Side-chain replacements in a minibinder against a DUF1573 domain-containing protein

The target is a DUF1573 domain-containing protein from Chitinophagaceae.

Target sequence: MMRSFLILISAATIFMSCGNNEQAAAPQQPAAVDSSKLTAVQWLDSTVNFGSINMGEKIEVKFRFKNTGSQPLMIQSVKAGCGCTAPDYTKEAIPPGGEGEVTGAFDSNKVSEGEVRKTISVVMNTKPYPDHILVFSGTVRKAQ

Starting binder sequence: QIYLEIMAEFLDRFIREFDAESDRRARQGRGVQDSEFFNEFKRQFIQERGPEYERRYERRLAAQ

Predicted structure:
């Protein structure tokens, strides 16, 4: 009996930005994924508050992680939700027990003053799911 | 592979729409930093956009 793709989307997608929920009922990835090459990640930073900055400032936010599995970890893609953020990441495979990072260069000229909440998506060879959402937030003060 | 491709497209759409909605709320003087905003947006996004991406997935399977 085949599960619909919609059930898989609603159960699995868009974790990790809003807390540590080990009991989320994520579906298994389709059987075509070779699980012998998958590893595990521990995000040391998954939500970052940059505090308060003045309009016109540019800052870097950093999200560190550790490969806690037994296979090399490879970041497959990193994308920002806003043109205000230029993402970057560790390009090399991270060995078991190793650390890597994802960064975002945030340009406050490209947003309105006030509260900020932005996202970065990361795809890795991790189980139970490859998708990860990173969040940064803070406040941009009025230009004088 | 098709599943992962469609999921990547869906996630790309989610982060772009979330960041845009966050900016809109901030311009309106609304708070954006609590988990309720993010979780409710996620719920609505799946409901509104999920069917389209399910159709994309099924179409690409059929084209194999």
């Amino acid at each position: 009996m085949m599960r619909s793709f919609l059930i898989l989307i609603s159960a699995a997608t868009i974790f990790m930005s809003c807390g540590n929920n080990e009991q989320a009922a994520a579906p298994q990835q389709p059987a075509a994924v070779d699980s012998s090459k998958l590893t595990a990640v521990q995000w040391l930073d998954s939500t970052v508050n940059f505090g308060s900055i003045n309009m016109g400032e540019k800052i870097e936010v950093k999200f560190r992680f550790k490969n806690t599995g037994s296979q090399p970890l490879m970041i497959q893609s990193v994308k920002a939700g806003c043109g205000c953020t230029a993402p970057d990441y560790t390009k090399e495979a991270i060995p078991p027990g190793g650390e890597g990072e994802v960064t975002g260069a945030f340009d406050s000229n490209k947003v309105s003053e006030g509260e900020v909440r932005k996202t970065i998506s990361v795809v890795m060879n991790t189980k139970p799911y490859p998708d990860h959402i990173l969040v940064f937030s803070g406040t941009v003060r009025k230009a004088q | 592979q098709i599943y992962l491709e469609i999921m990547a497209e869906f996630l790309d759409r989610f982060i772009r729409e979330f960041d845009a909605e966050s900016d809109r709320r901030a311009r309106q003087g609304r708070g954006v930093q609590d988990s309720e905003f993010f979780n409710e947006f996620k719920r609505q996004f799946i409901q509104e956009r999920g069917p389209e991406y399910e159709r994309r997935y099924e179409r690409r399977l059929a084209a194999q």

All structures and effects described here are predictions from a model, and none has been checked by experiment.

The Q33D form of the binder is predicted to grip the target less tightly than the starting design. Binder Q33, in the loop between the two helices, rests against target E115 and S137 and hydrogen bonds to the backbone of G138, while its own backbone bonds to target R117. D33 trades all of this for a salt bridge with R117. An exposed charge pair may be poor compensation, especially with the acidic target residue E115 nearby. The starting design is kept.

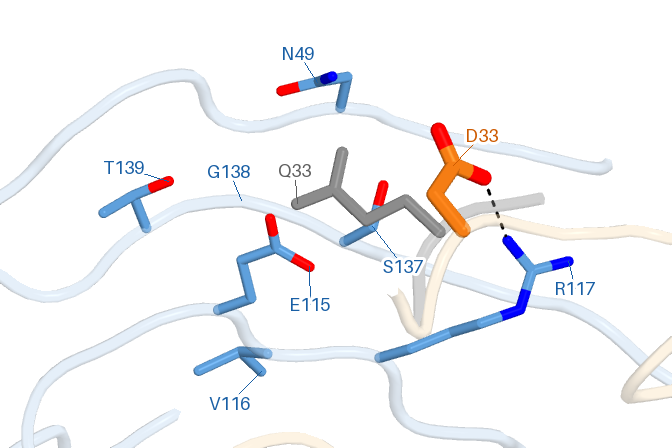
Q33D near target E115, R117, S137 and G138, with the old side chain in gray, the new one in orange and target residues in blue. Each close-up shows one of several predicted models, with close polar atoms joined by dashes; a bond that most other predictions lack is treated as absent in the text.

For the mutant carrying I6Y and Y57I, the predicted binding outlook is negative. Binder I6, in the first helix, lies against target F5, whereas Y6 finds no lasting partner. Position 57, in the second helix, makes no consistent contact in either form. The binder settles differently, and its F10 and I46 lose touch with target I9. Lost hydrophobic contact could explain the decline, although the replacements cannot be judged separately. Neither is retained.

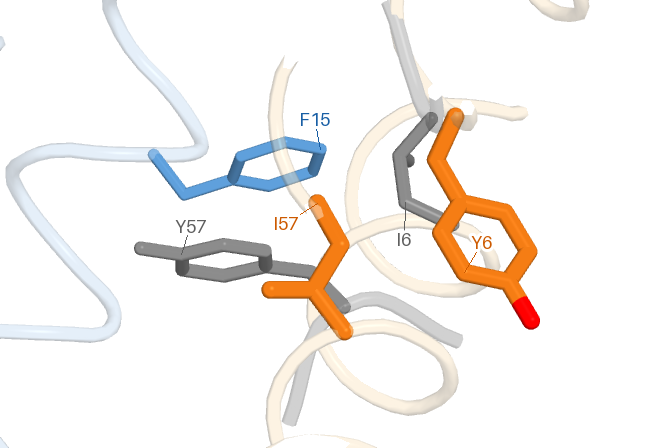
I6Y and Y57I with target F15, the old binder laid onto the new pose.

Relative to the best design so far, M7L with G31S is expected to make the interaction stronger. In the first helix, M7 touches target F5, while L7 lies against target D131. Loop position 31 only grazes target E115 as either glycine or serine, but binder Q33 gains a hydrogen bond to target S137. Leucine and serine are each less flexible than the residues they replace, so either might steady the binding surface. Both are carried forward.

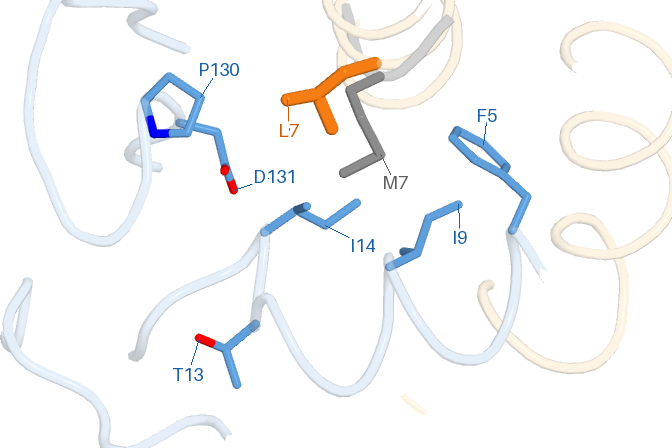
M7L with target F5, P130 and D131 among the surrounding residues.

The bottom line on F10V with S31F is much poorer predicted binding. Binder F10, in the first helix, reaches target I9 and I14, and the smaller valine reaches only I9. F31 adds contact with target E115 and R117, but its neighbor V32 loses a backbone hydrogen bond to E115 and its contact with R117. The ring may disturb the loop, and the valine may leave a gap, so the pair is discarded.

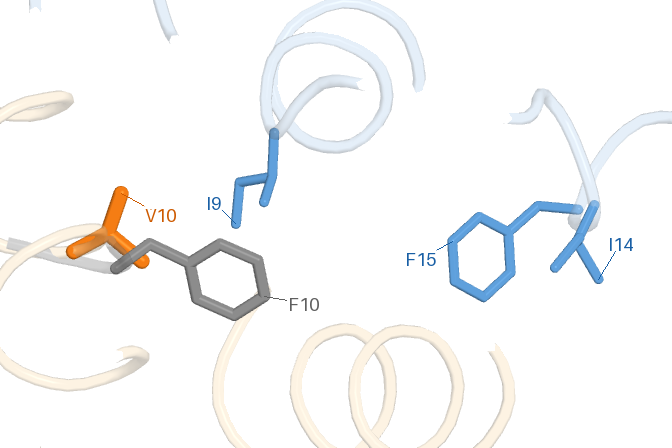
F10V beside target I9, I14 and F15.

From what the model says, Q33P with E58D likely diminishes binding. P33 keeps a backbone hydrogen bond to target R117 but cannot make the glutamine's bonds to S137 and G138. In the second helix, E58 only brushes target M2, while D58 bonds to target S4. Elsewhere, binder F18 loses contact with target R117, and binder D19 with target C82. Proline's rigid ring may strain the loop, though this mutant does not isolate that effect. Both replacements are dropped.

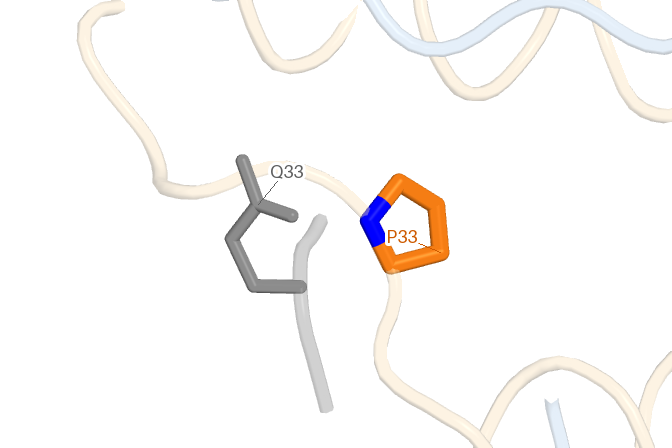
Q33P, with the old binder laid onto the new pose and no target residue close enough to be drawn.

With A26R and V32D, the modelled complex seems far more loosely bound. A26, in the first helix, hardly meets the target. R26 bonds to the backbone of target E115 but brings a positive charge close to target K118. Binder V32 lies against target E115 and R117 and forms backbone hydrogen bonds with both, whereas D32 merely skims R117, and the binder changes position. Valine favors an extended backbone, which plausibly suits pairing with this target strand better than aspartate does. Charge repulsion may add to the loss, and neither replacement is kept.

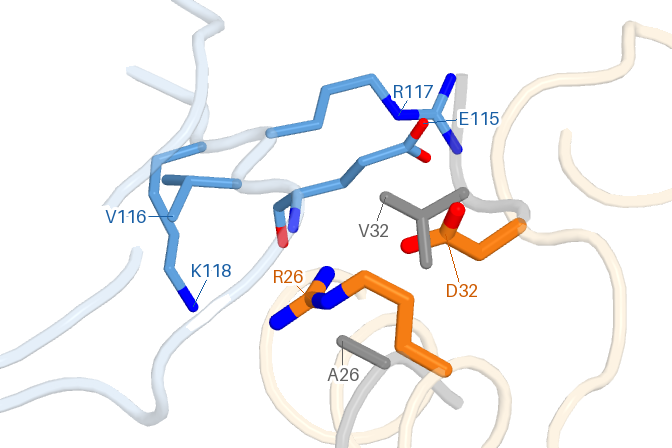
A26R and V32D along target E115, V116, R117 and K118.

The form carrying L4M and F18L, both in the first helix, is predicted to grip the target much less tightly. M4 touches target P130 just as L4 does. The F18 ring, however, covers target R117 and T119, which leucine scarcely reaches. Binder D19 and S22 also lose their hydrogen bonds to the backbone of target C82 and R117, respectively. These changes point toward position 18, without excluding a cost from L4M. The best design so far stands.

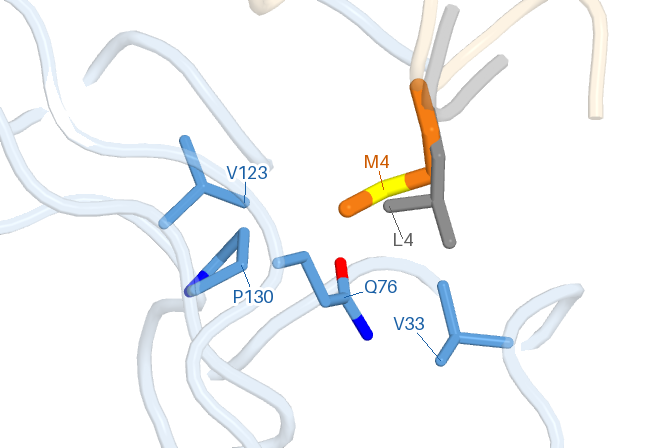
L4M among target V33, Q76, V123 and P130.

For Q33L, the computed binding outlook is positive. The glutamine's hydrogen bonds to target R117, S137 and G138 give way to contact between leucine and target E115, and binder E54 gains a bond to the backbone of target R3. Exposed hydrogen bonds compete with water and may contribute little, whereas leucine can cover the nonpolar stem of the glutamate. Neither aspartate nor proline makes that contact here. Q33L joins the best design so far.

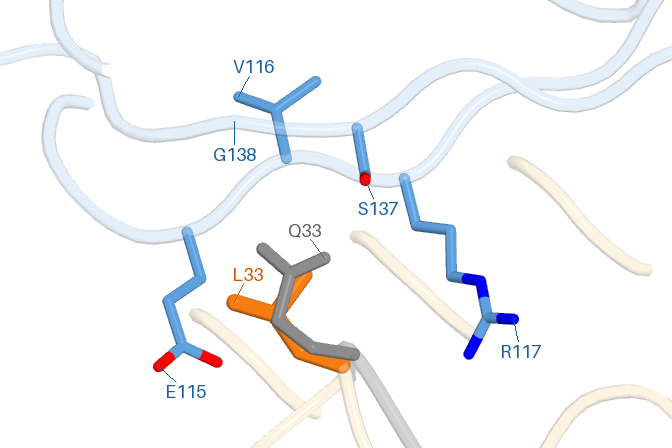
Q33L near target E115, R117, S137 and G138.

Compared with that design, K42M with E54R makes the predicted interaction neither stronger nor weaker. Both positions are in the second helix. K42 hydrogen bonds to target T13 and S17, while M42 has no stable contact. E54 touches target M2, R3, F5 and L6, while R54 only approaches C18 and G19 as the binder reorients. Losing so much at no clear cost suggests that the target's N-terminal stretch contributes little. The mutant is not adopted.

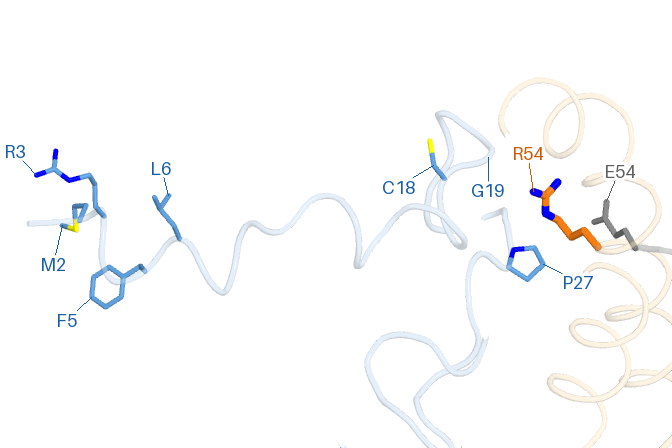
E54R with target M2, R3, F5, L6, C18 and G19.

The bottom line on S35D is that modelled binding is essentially unaffected. S35, in the second helix, has only marginal contact with target R117, and aspartate forms a salt bridge with it. The attraction may be offset by the cost of stripping water from both charges. As at position 33, pairing an acid with this arginine brings no predicted gain, and serine stays.

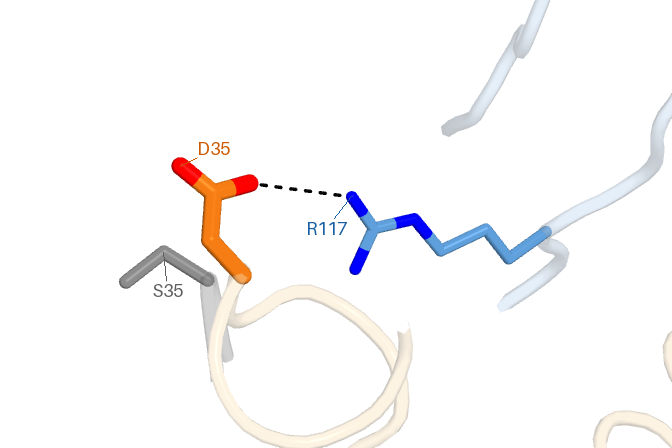
S35D beside target R117.

According to the model, L11Q with S31Y likely diminishes binding greatly. Beforehand, L11 in the first helix rests on target D131, and S31 in the loop hydrogen bonds to target E115. The mutant cannot be placed reliably on the target, so its contacts cannot explain the result. A polar amide may be unsuitable at position 11, or a large ring at position 31, as suspected for phenylalanine. Both replacements are set aside.

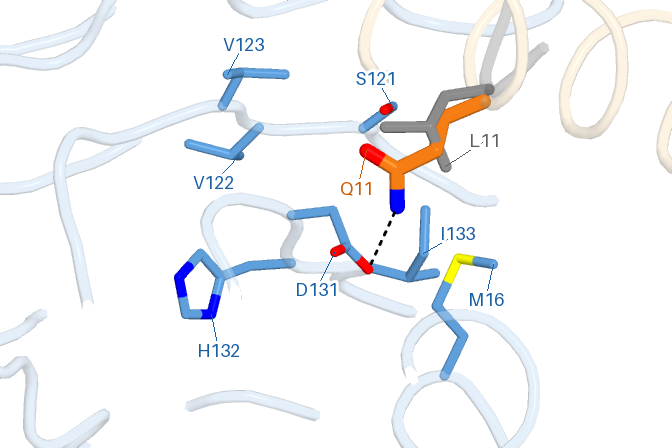
L11Q with target S121, V123, D131 and I133.

With I15V and E54Q, the predicted complex seems more tightly bound. I15, in the first helix, touches target K79, A80, G81, T119 and S121, while the shorter valine keeps G81, T119 and S121. Q54 gives up the glutamate's contacts near the target's N-terminus and only grazes target A26. The binder repositions, and its Y3 and I6 leave target F5. Valine may let the helix sit more comfortably against the target, but the gain belongs to the pair, and both are carried forward.

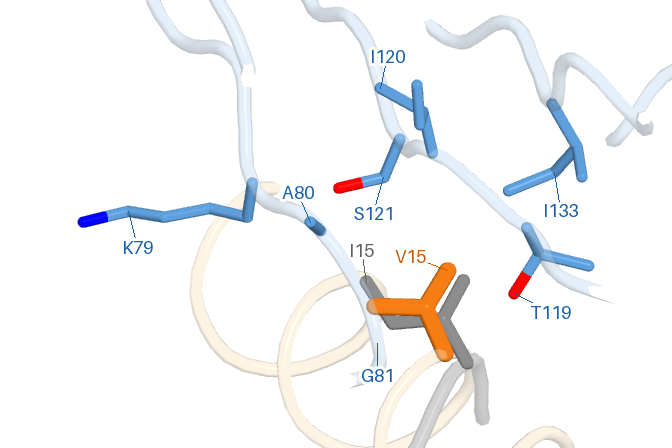
I15V among target K79, A80, G81, T119 and S121.

The V15M form of this binder is expected to grip the target less tightly. Methionine reaches target K79 and A80, much as isoleucine does, and binder D12 and D19 gain salt bridges with target K79 and K118. Yet binder L4 loses contact with target P130, and D19 with target G81. The longer side chain may prop the helix away from the surface, which would fit a preference for a compact residue. Valine remains.

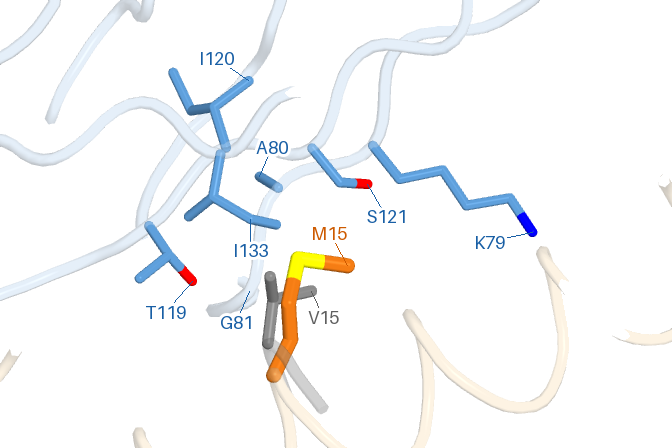
V15M among target K79, A80, G81, T119 and S121.

For D12E with Y57H, the predicted binding outlook is neutral. In the first helix, either acid at position 12 lies against target K79. In the second, Y57 brushes target P27, and H57 brushes Q28 and P30. Binder V15 adds a contact with target I120, but charge and packing otherwise change little, consistent with the outcome. Neither replacement is taken up.

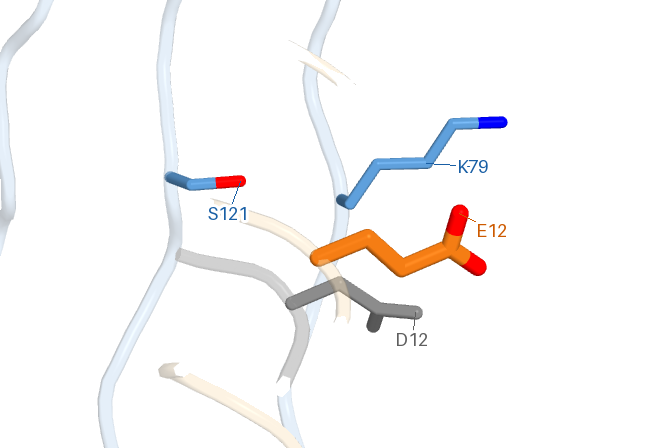
D12E near target K79 and S121.

Relative to the best design so far, Y3V with F18Y makes the modelled interaction much weaker. Binder Y3 rests against target P30, whereas V3 makes only glancing contacts. Y18 still covers target R117 and T119 and adds a hydrogen bond to R117. However, the binder moves, and its V32 and D34 lose their backbone bonds to R117. The new hydroxyl may compete with the loop for this arginine, although removing the ring at position 3 could also matter. The pair is discarded.

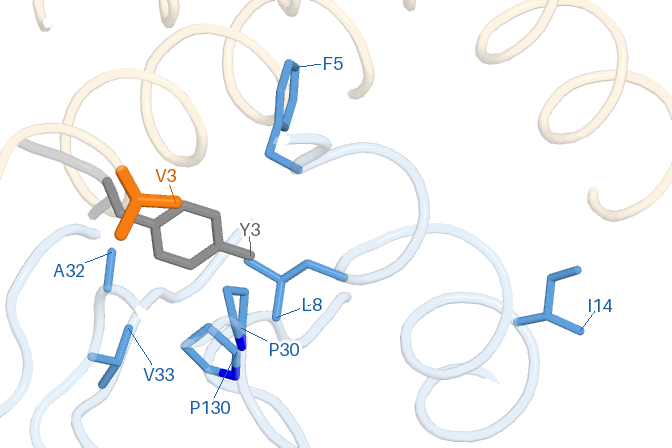
Y3V with target F5, L8, P30 and V33.

The bottom line on L11V with F14L is no clear change in predicted binding. Both smaller side chains preserve the first helix's contacts, position 11 with target S121 and D131 and position 14 with target I133. Binder V15 and F38 gain contact with target I133 and T119, respectively, perhaps making up for the lost bulk. The replacements are tolerated but not kept.

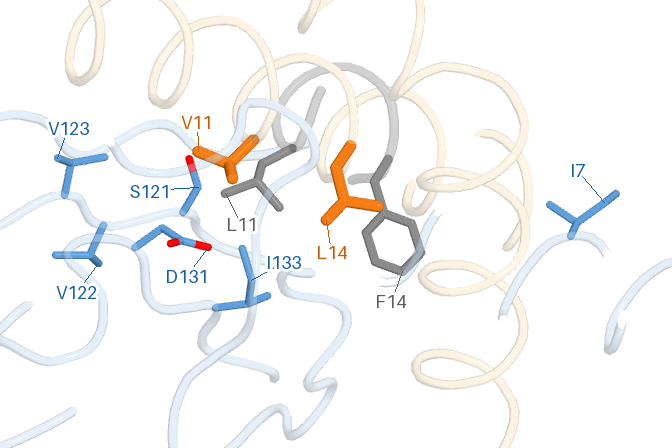
L11V and F14L near target S121, D131 and I133.

The best design overall carries M7L, I15V, G31S, Q33L and E54Q. It is predicted to bind far better than the starting design, and its interface is modelled with confidence.

Final binder sequence: QIYLEILAEFLDRFVREFDAESDRRARQGRSVLDSEFFNEFKRQFIQERGPEYQRRYERRLAAQ

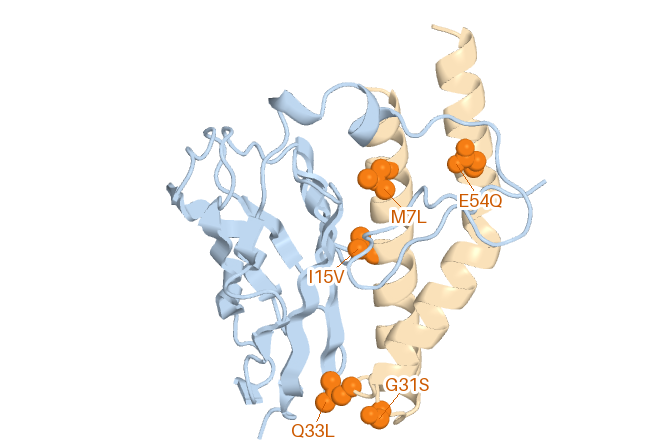
The final complex, with the target in pale blue, the binder in pale orange and side chains that differ from the start as orange spheres.

For this target, the predictions favor a helix with nonpolar side chains laid across the strands that carry T119, S121, D131 and I133. Binder positions 7, 11 and 14 supply such contacts, with some latitude in size at 11 and 14. Position 15 is best served by compact valine, and position 18 by phenylalanine over target R117 and T119, although the alternatives at 18 appear only alongside other replacements. Binder D19 and S22 hydrogen bond to the target backbone, and D23 pairs with target K118, but none of them is varied.

The predictions also favor a loop that runs along target E115 to R117, with a small residue at binder position 31, valine at 32, leucine at 33 and backbone hydrogen bonds from 32 to 34. They argue against methionine at 15 and aspartate at 33 and, less directly, against large rings at 31, aspartate at 32 and proline at 33. Extra salt bridges to target R117 and second-helix contacts with the target's N-terminal stretch appear to offer little.